User: The target is Host specificity protein A, from unclassified Studiervirinae.

Target sequence: MSYDVYYYKVSAGTEVVHKDDAERYAKAEGQDLERILDVISSMDRVEYYVCKKGTFEVVSMFALTVLEDMHHGKLAAFLADFTFEEYRNLGELAKTRMWYLKRFCETYGLTKYQRSRHLSESRQLVITKEV

Starting minibinder: DEEYRAALRRIAAAAQDPEQRERFRRFLDAALATGDPEALRQFGNAGRLKRAYEEGRLDEVFREPDEERAERRLERILR

Predicted structure:
């Protein structure tokens, strides 16, 4: 099943475009909605809403920004990266998300992107990859 | 243009379901509010589409039981 992606280039200070989808995710995952919205809205960014083909039902949402990293220079960084449980680990969804990440990098002249993952309360893993 | 026609087909199909119509409206409003040219391109004639929606001129699209006829009505409205 392929997907339709709707995306929005948004300035820092502008609220998250589809707050209802962020709220649905926060509720389902027990996460702090206010913090999520604040982090995303603090930066210039592109918000991506991945929908089931032929619908406007969001199954995955992510937001990308250009970040100046002290060690790697400019790169694409995720401000948000949400996939609803029923859609996790689907290869076609992963290809779709990667395609848009590559287009973001191409648009902003970036060769690298960065993800982070919490290993514990006091440790996180930051992974920088080439596009 | 095939991408434009694909967008019209998605809108026509979604317009047949009240929940999808509401979500379509929100996505269209967001595209217009952000002003991002790329976001607007996803809806073709977004300004005309929004005006048609607000003025109730999409009702004939919503009432059309055949999706192909609904798509053609939508295209005519957006010209």
């Amino acid at each position: 099943m392929s997907y339709d992606v709707y995306y929005y280039k948004v300035s820092a200070g502008t609220e998250v475009v589809h707050k209802d989808d962020a709220e649905r995710y926060a509720k389902a995952e027990g996460q702090d909605l206010e913090r999520i919205l604040d982090v995303i809205s603090s930066m210039d960014r592109v918000e991506y809403y991945v929908c089931k083909k032929g619908t406007f039902e969001v199954v995955s949402m992510f937001a990308l920004t250009v970040l100046e990293d002290m060690h790697h220079g400019k790169l694409a960084a995720f401000l948000a990266d949400f996939t609803f449980e029923e859609y996790r680990n689907l290869g076609e969804l992963a290809k779709t998300r990667m395609w848009y990440l590559k287009r973001f990098c191409e648009t902003y002249g970036l060769t690298k992107y960065q993800r982070s993952r919490h290993l514990s309360e006091s440790r996180q893993l930051v992974i920088t990859k080439e596009v | 243009d095939e991408e434009y026609r694909a967008a019209l087909r998605r809108i026509a199909a979604a317009a047949q379901d009240p929940e999808q119509r509401e979500r379509f409206r929100r996505f269209l409003d967001a595209a217009l509010a952000t002003g991002d040219p790329e976001a607007l391109r996803q809806f073709g004639n977004a300004g005309r589409l929004k005006r048609a929606y607000e003025e109730g001129r999409l009702d004939e699209v919503f009432r059309e039981p055949d999706e192909e006829r609904a798509e053609r009505r939508l295209e005519r409205i957006l010209r």

Model: The structures and binding outcomes here are all predictions, with no affinity measurements behind them.

User: What do F24L and R26K, in the binder's second helix, do?

Model: Predicted binding is essentially unchanged, so the starting design remains the parent sequence. Leu24 touches the target's Phe56, as Phe24 does. Lys26 keeps arginine's salt bridge to target Asp20 and also reaches Asp21 and His18. Each mutation preserves the residue's greasy or positive character, which may explain the tolerance.

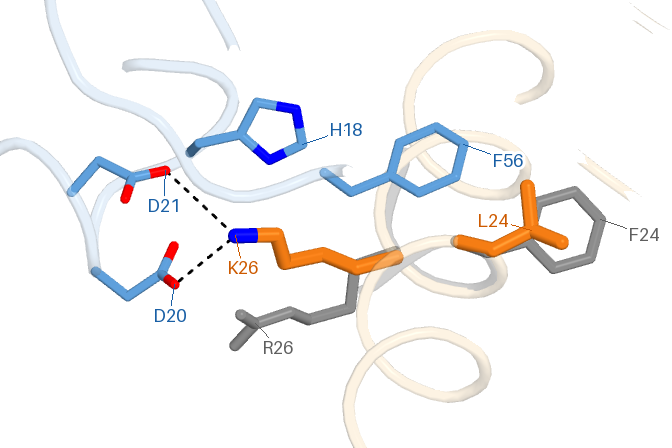
R26K and F24L beside target His18, Asp20, Asp21 and Phe56, with old side chains gray, new ones orange and target residues blue. Throughout, dashed lines are the polar contacts of just the one model drawn; the description keeps to bonds found in a majority of the models.

User: What about D36S in a loop, with Q42R in the third helix?

Model: This pair is expected to enhance affinity and is carried forward. Ser36 shifts the loop's hydrogen bond from the backbone of target Lys9 to that of Tyr7, and touches Tyr8. Arg42 gives up glutamine's contacts with target Tyr7 but stays against Tyr6, hydrogen-bonds to the Val5 backbone and forms a salt bridge with Asp4. A long, positive side chain seems suited to this acidic spot, though either mutation could supply the gain.

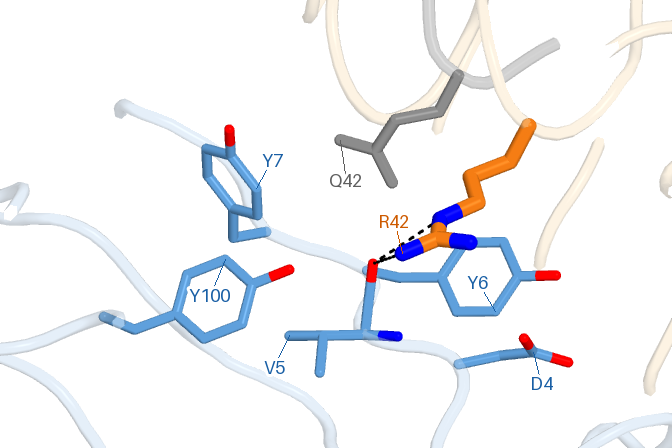
Q42R near target Asp4, Val5, Tyr6, Tyr7 and Tyr100.

User: Next come E38Q and R42W, both in the third helix.

Model: They are predicted to weaken binding sharply. Gln38 lies against target Tyr7, just as glutamate does. Trp42 still touches target Asp4 and Tyr6, but the salt bridge and backbone hydrogen bond vanish, suggesting that bulk cannot replace arginine's polar interactions.

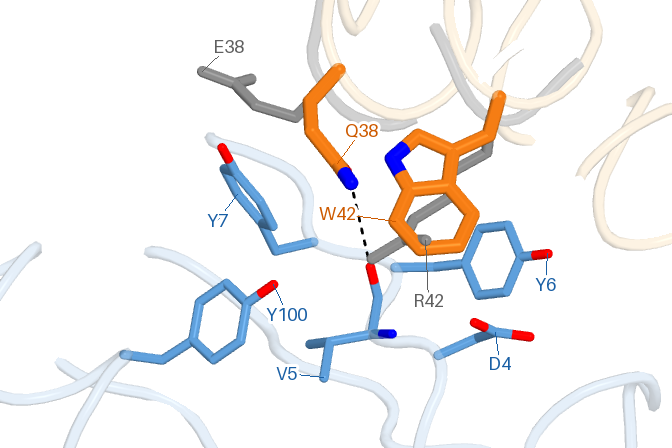
R42W and E38Q with target Asp4, Val5, Tyr6, Tyr7 and Tyr100.

User: And R26K with F43Y, in the third helix?

Model: A large reduction in affinity is expected. Lys26 retains the salt bridge to target Asp20. Tyr43 keeps phenylalanine's contact with target Tyr6 but loses Phe56, and the binder's Arg42 fits less closely against Asp4. Since R26K is tolerated in the first step, the added hydroxyl at 43 is the likelier problem.

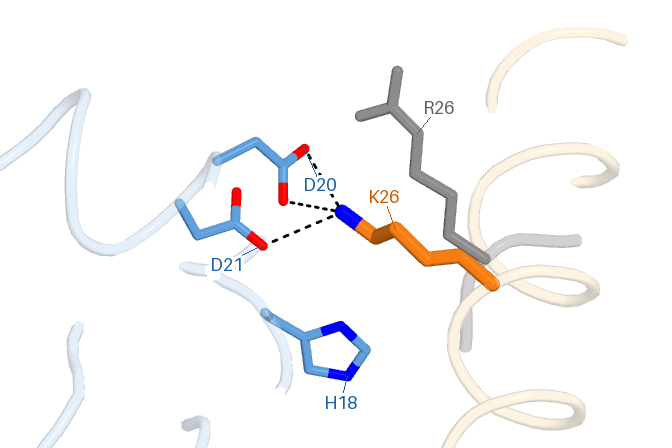
R26K alongside target His18, Asp20 and Asp21.

User: How do R10Q, in the first helix, and F27R, in the second, fare?

Model: Binding is predicted to weaken greatly, and the binder cannot be placed reliably. In the parent sequence, Arg10 forms a salt bridge with target Asp4, while Phe27 nestles among target Tyr6, His18, Cys51, Phe56 and Val58. Removing the first charge and putting another into a largely nonpolar patch could both be costly.

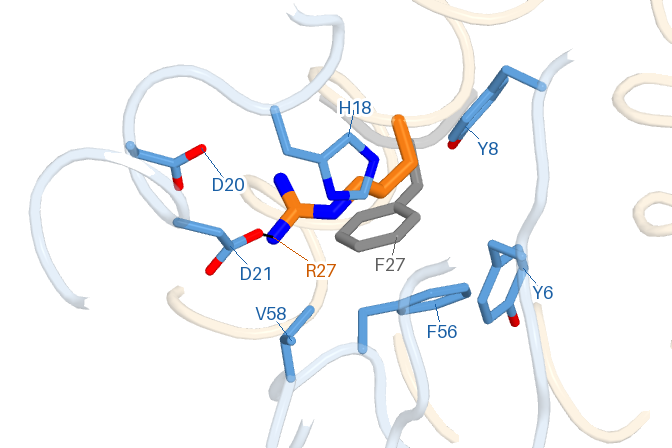
F27R amid target Tyr6, Tyr8, His18, Asp20, Asp21, Phe56 and Val58.

User: What happens with F24W and F27I?

Model: These are expected to reduce affinity substantially, leaving no dependable model of the complex. Both original phenylalanines touch target Phe56. Tryptophan may be too bulky at 24, or the short, branched isoleucine may fit poorly at 27. Hydrophobicity alone appears insufficient.

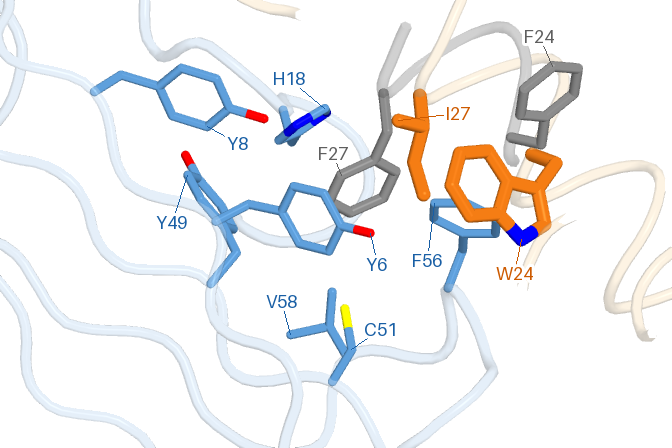
F27I and F24W, overlaid on the earlier design's pose, near target Tyr6, His18, Cys51 and Phe56.

User: Suppose the mutations are R23Y and R42Y.

Model: The prediction is much weaker binding, with the binder's position uncertain. In the parent sequence, Arg23 of the second helix forms salt bridges with target Asp20 and Asp21 and hydrogen-bonds to the Phe56 backbone, while Arg42 pairs with Asp4. Neutral tyrosines cannot make salt bridges, which plausibly accounts for the loss.

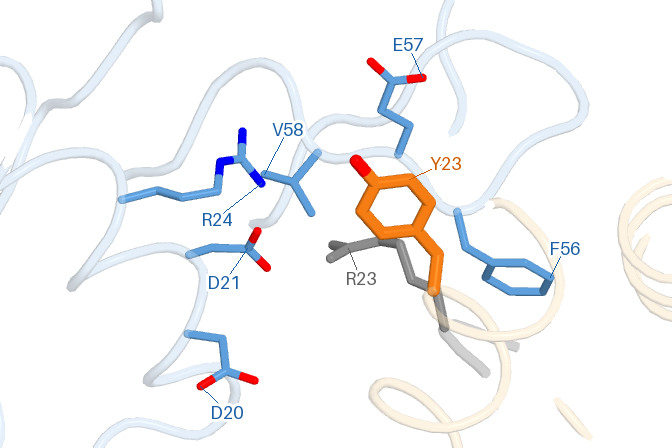
R23Y near target Asp20, Asp21, Arg24, Phe56, Glu57 and Val58.

User: How about R10Y with F43L?

Model: Expected affinity falls steeply, and no trustworthy arrangement emerges. Tyr10 cannot reproduce arginine's ion pair with target Asp4, and Leu43 lacks the ring that meets target Tyr6 and Phe56. Either change could be responsible.

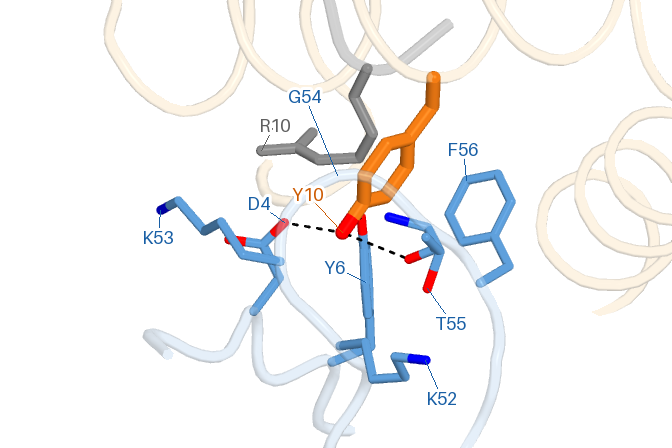
R10Y with target Asp4, Tyr6, Gly54, Thr55 and Phe56.

User: What follows from R23D and F24L?

Model: Together they are predicted to weaken binding severely, and the modelled complex is unreliable. Leu24 is tolerated earlier, so suspicion falls on Asp23. It puts a negative charge where arginine pairs with target Asp20 and Asp21, probably turning attraction into repulsion.

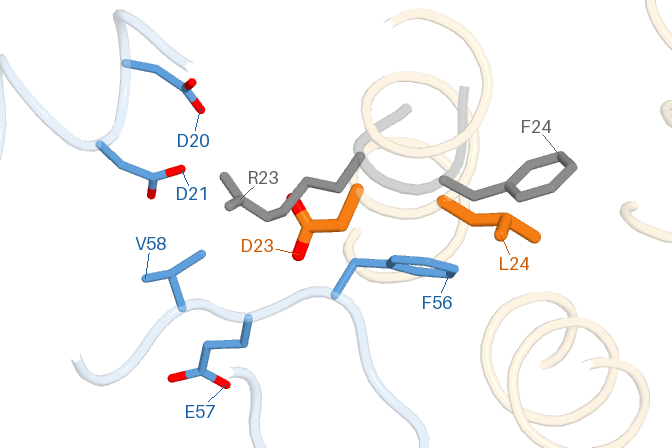
R23D and F24L, superimposed on the earlier design's pose, beside target Asp20, Asp21 and Phe56.

User: And R25L with A33R, both in the second helix?

Model: This step is expected to enhance affinity, and it gives the new parent sequence. Position 25 makes no lasting contact with the target as either residue. Arg33 only grazes target Val17, where alanine has no steady contact. So small an interface change does not explain the gain.

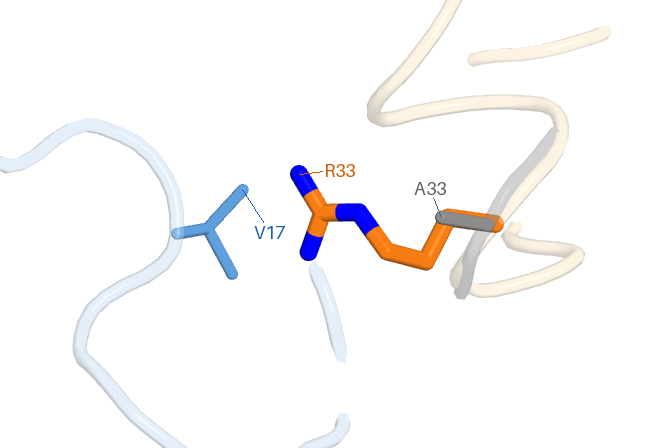
A33R next to target Val17.

User: What about F27M, with G44A in a loop and E67L and I77V in the sixth helix?

Model: Affinity is expected to stay about level, and the parent sequence stands. Met27 keeps phenylalanine's contacts with target Tyr6, His18, Cys51 and Phe56, losing Val58. The other positions have no persistent target contact before or after. Flexible, nonpolar methionine may adapt to this patch in a way isoleucine cannot.

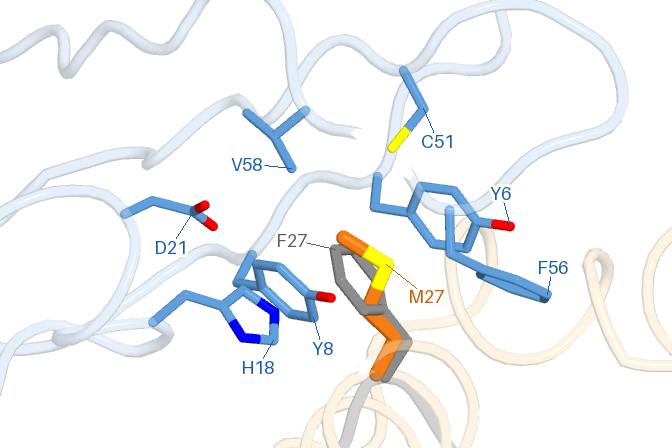
F27M among target Tyr6, His18, Cys51, Phe56 and Val58.

User: What do R42E and F43Y do?

Model: They are predicted to weaken binding markedly. Glu42 still touches target Tyr6, but it sets a negative charge beside Asp4 in place of the salt bridge. Tyr43 retains both Tyr6 and Phe56 this time. Repulsion is a reasonable explanation, although F43Y also appears in an earlier unfavorable step and may contribute.

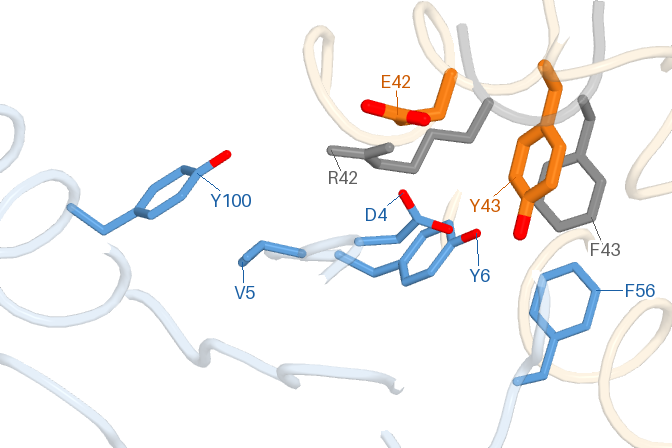
R42E and F43Y facing target Asp4, Val5, Tyr6, Phe56 and Tyr100.

User: Now R10N, together with Q20E in the second helix?

Model: The pair is expected to reduce affinity. Asn10 exchanges the salt bridge to target Asp4 for a hydrogen bond and no longer reaches Tyr6 or Phe56. Glu20 keeps glutamine's hydrogen bond to the target's Phe56 backbone and adds contact with Thr55. Lost charge and reach at 10 seem the likelier cause, though another acid near this acidic surface may also hurt.

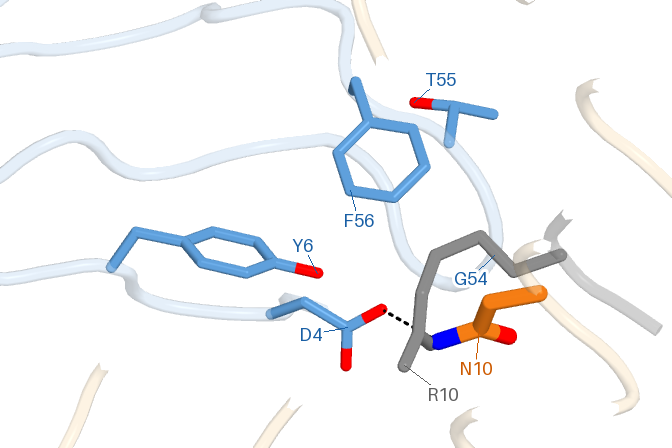
R10N beside target Asp4, Tyr6, Gly54, Thr55 and Phe56.

User: How do F27Y and A30K, on the same helix, turn out?

Model: Predicted binding is far weaker, with no convincing placement of the binder. Tyr27 adds a hydroxyl to a ring surrounded by target side chains, and Lys30 replaces a small alanine lying against target Tyr8. Crowding or buried polarity at either site could be to blame.

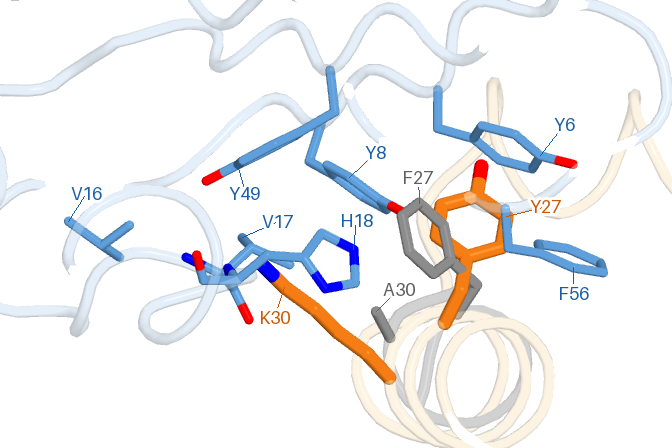
F27Y and A30K, laid over the earlier design's pose, near target Tyr6, Tyr8, His18 and Phe56.

User: What about A13K in the first helix, E22R in the second, and G44A and N45D in a loop?

Model: The set is predicted to strengthen binding and becomes the parent sequence. None of the original residues contacts the target steadily. Now Arg22 forms a salt bridge with target Asp20, and Lys13 brushes Gly54, while 44 and 45 remain uninvolved. The binder's Arg26 also gains a hydrogen bond to target His18 and a salt bridge to Asp21. More positive charge facing these aspartates probably helps, but no mutation is tested alone.

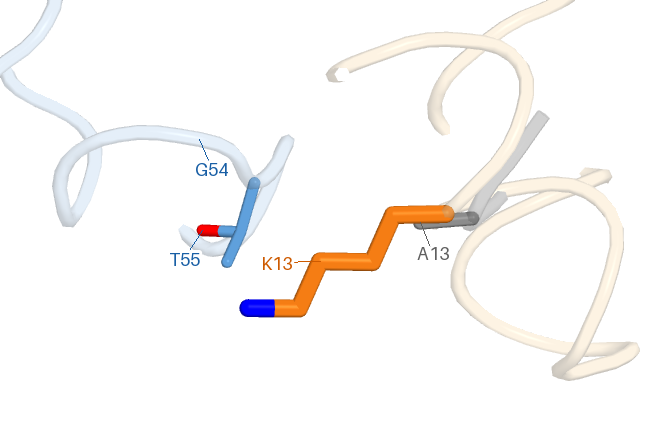
A13K close to target Gly54 and Thr55.

User: And Q20H with T34S, both in the second helix?

Model: These are expected to reduce affinity. His20 touches target Phe56 but lacks glutamine's hydrogen bond to its backbone. Ser34, without threonine's methyl group, keeps target Tyr8 and loses Val17, and the binder's Ser36 loses contact with Tyr8. These small losses may add up.

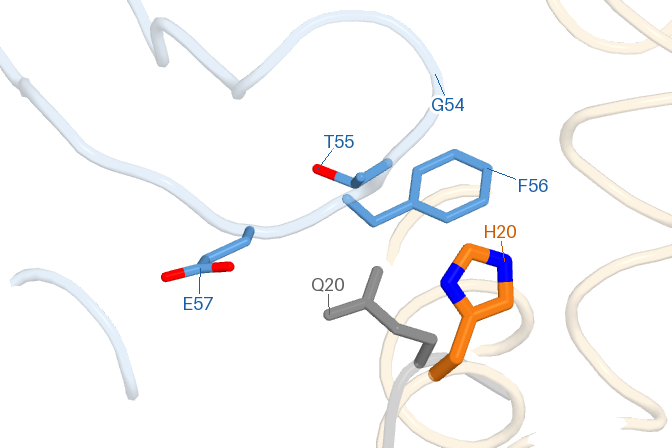
Q20H by target Gly54, Thr55, Phe56 and Glu57.

User: What is the effect of E38L and F43I?

Model: A major weakening of binding is predicted. Ile43 has no steady target contact, whereas phenylalanine meets Tyr6 and Phe56. Leu38 touches target Tyr6 instead of Tyr7. The binder's Ser36 moves its hydrogen bond back to the target's Lys9 backbone, and Ala39 leaves Tyr8, suggesting that this whole stretch sits differently.

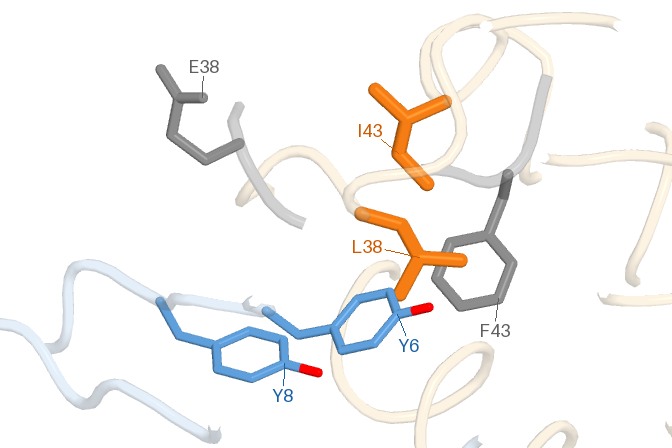
E38L and F43I near target Tyr6 and Tyr8, with the old binder overlaid on the new pose.

User: How about A31G in the second helix, with A39D, R42A and F43M in the third?

Model: Affinity is expected to drop heavily, and the binding arrangement is unresolved. Ala31 only skims target Tyr8, but glycine can loosen a helix. Asp39 brings charge where alanine rests against that same ring, Ala42 cannot pair with target Asp4, and Met43 removes the aromatic partner of Tyr6 and Phe56. Their effects cannot be separated.

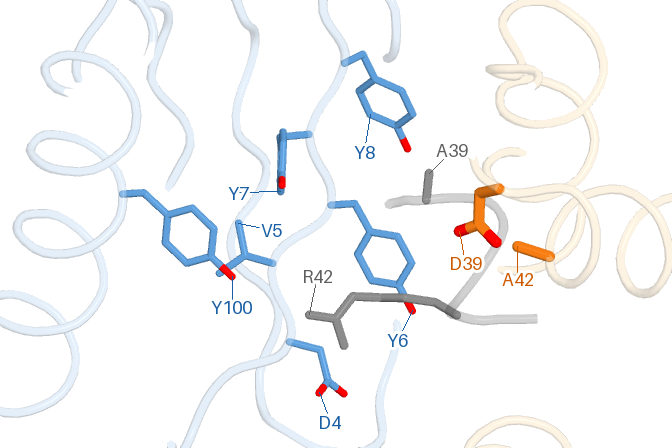
R42A and A39D, placed on the earlier design's pose, with target Asp4, Val5, Tyr6, Tyr7 and Tyr8.

User: Which design comes out best overall?

Model: The best carries A13K, E22R, R25L, A33R, D36S, Q42R, G44A and N45D. It is predicted to bind much more strongly than the starting design, and its interface is modelled with confidence.

Final sequence: DEEYRAALRRIAKAAQDPEQRRRFLRFLDAALRTGSPEALRRFADAGRLKRAYEEGRLDEVFREPDEERAERRLERILR

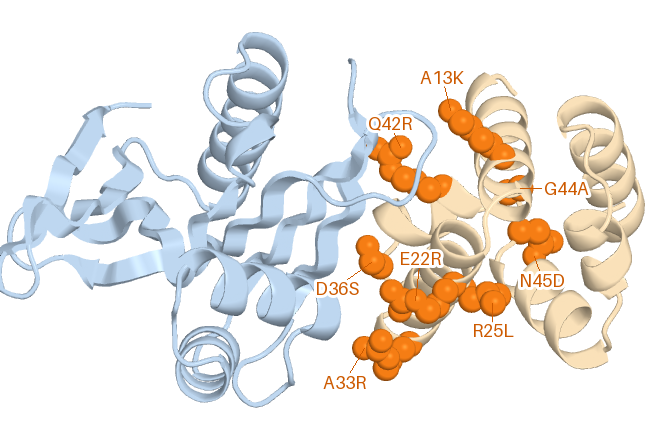
The whole final complex, with the target pale blue, the binder pale orange and side chains that differ from the start as orange spheres.

User: What does this target want from a binder?

Model: The predictions favor a closely fitted hydrophobic center flanked by positive charge. The binder's Phe27 and Phe43 cover target Tyr6 and Phe56, with Phe24 also meeting Phe56. Leucine at 24 and methionine at 27 appear tolerated, but every tested replacement of Phe43 comes with weaker predicted binding.

Around that center, the favored design directs Arg10 and Arg42 toward target Asp4, and Arg22, Arg23 and Arg26 toward Asp20 and Asp21, with lysine a possible substitute at 26. The binder's small Ala30, Thr34 and Ala39 lie against target Tyr8, while its Gln20 and Ser36 hydrogen-bond to the target backbone.

The predictions argue against acidic or neutral replacements for the arginines at 10, 23 and 42, tyrosine or isoleucine at 27 and 43, and charged residues at 27, 30 and 39. Because the mutations always come in groups, these preferences for individual positions remain inferences.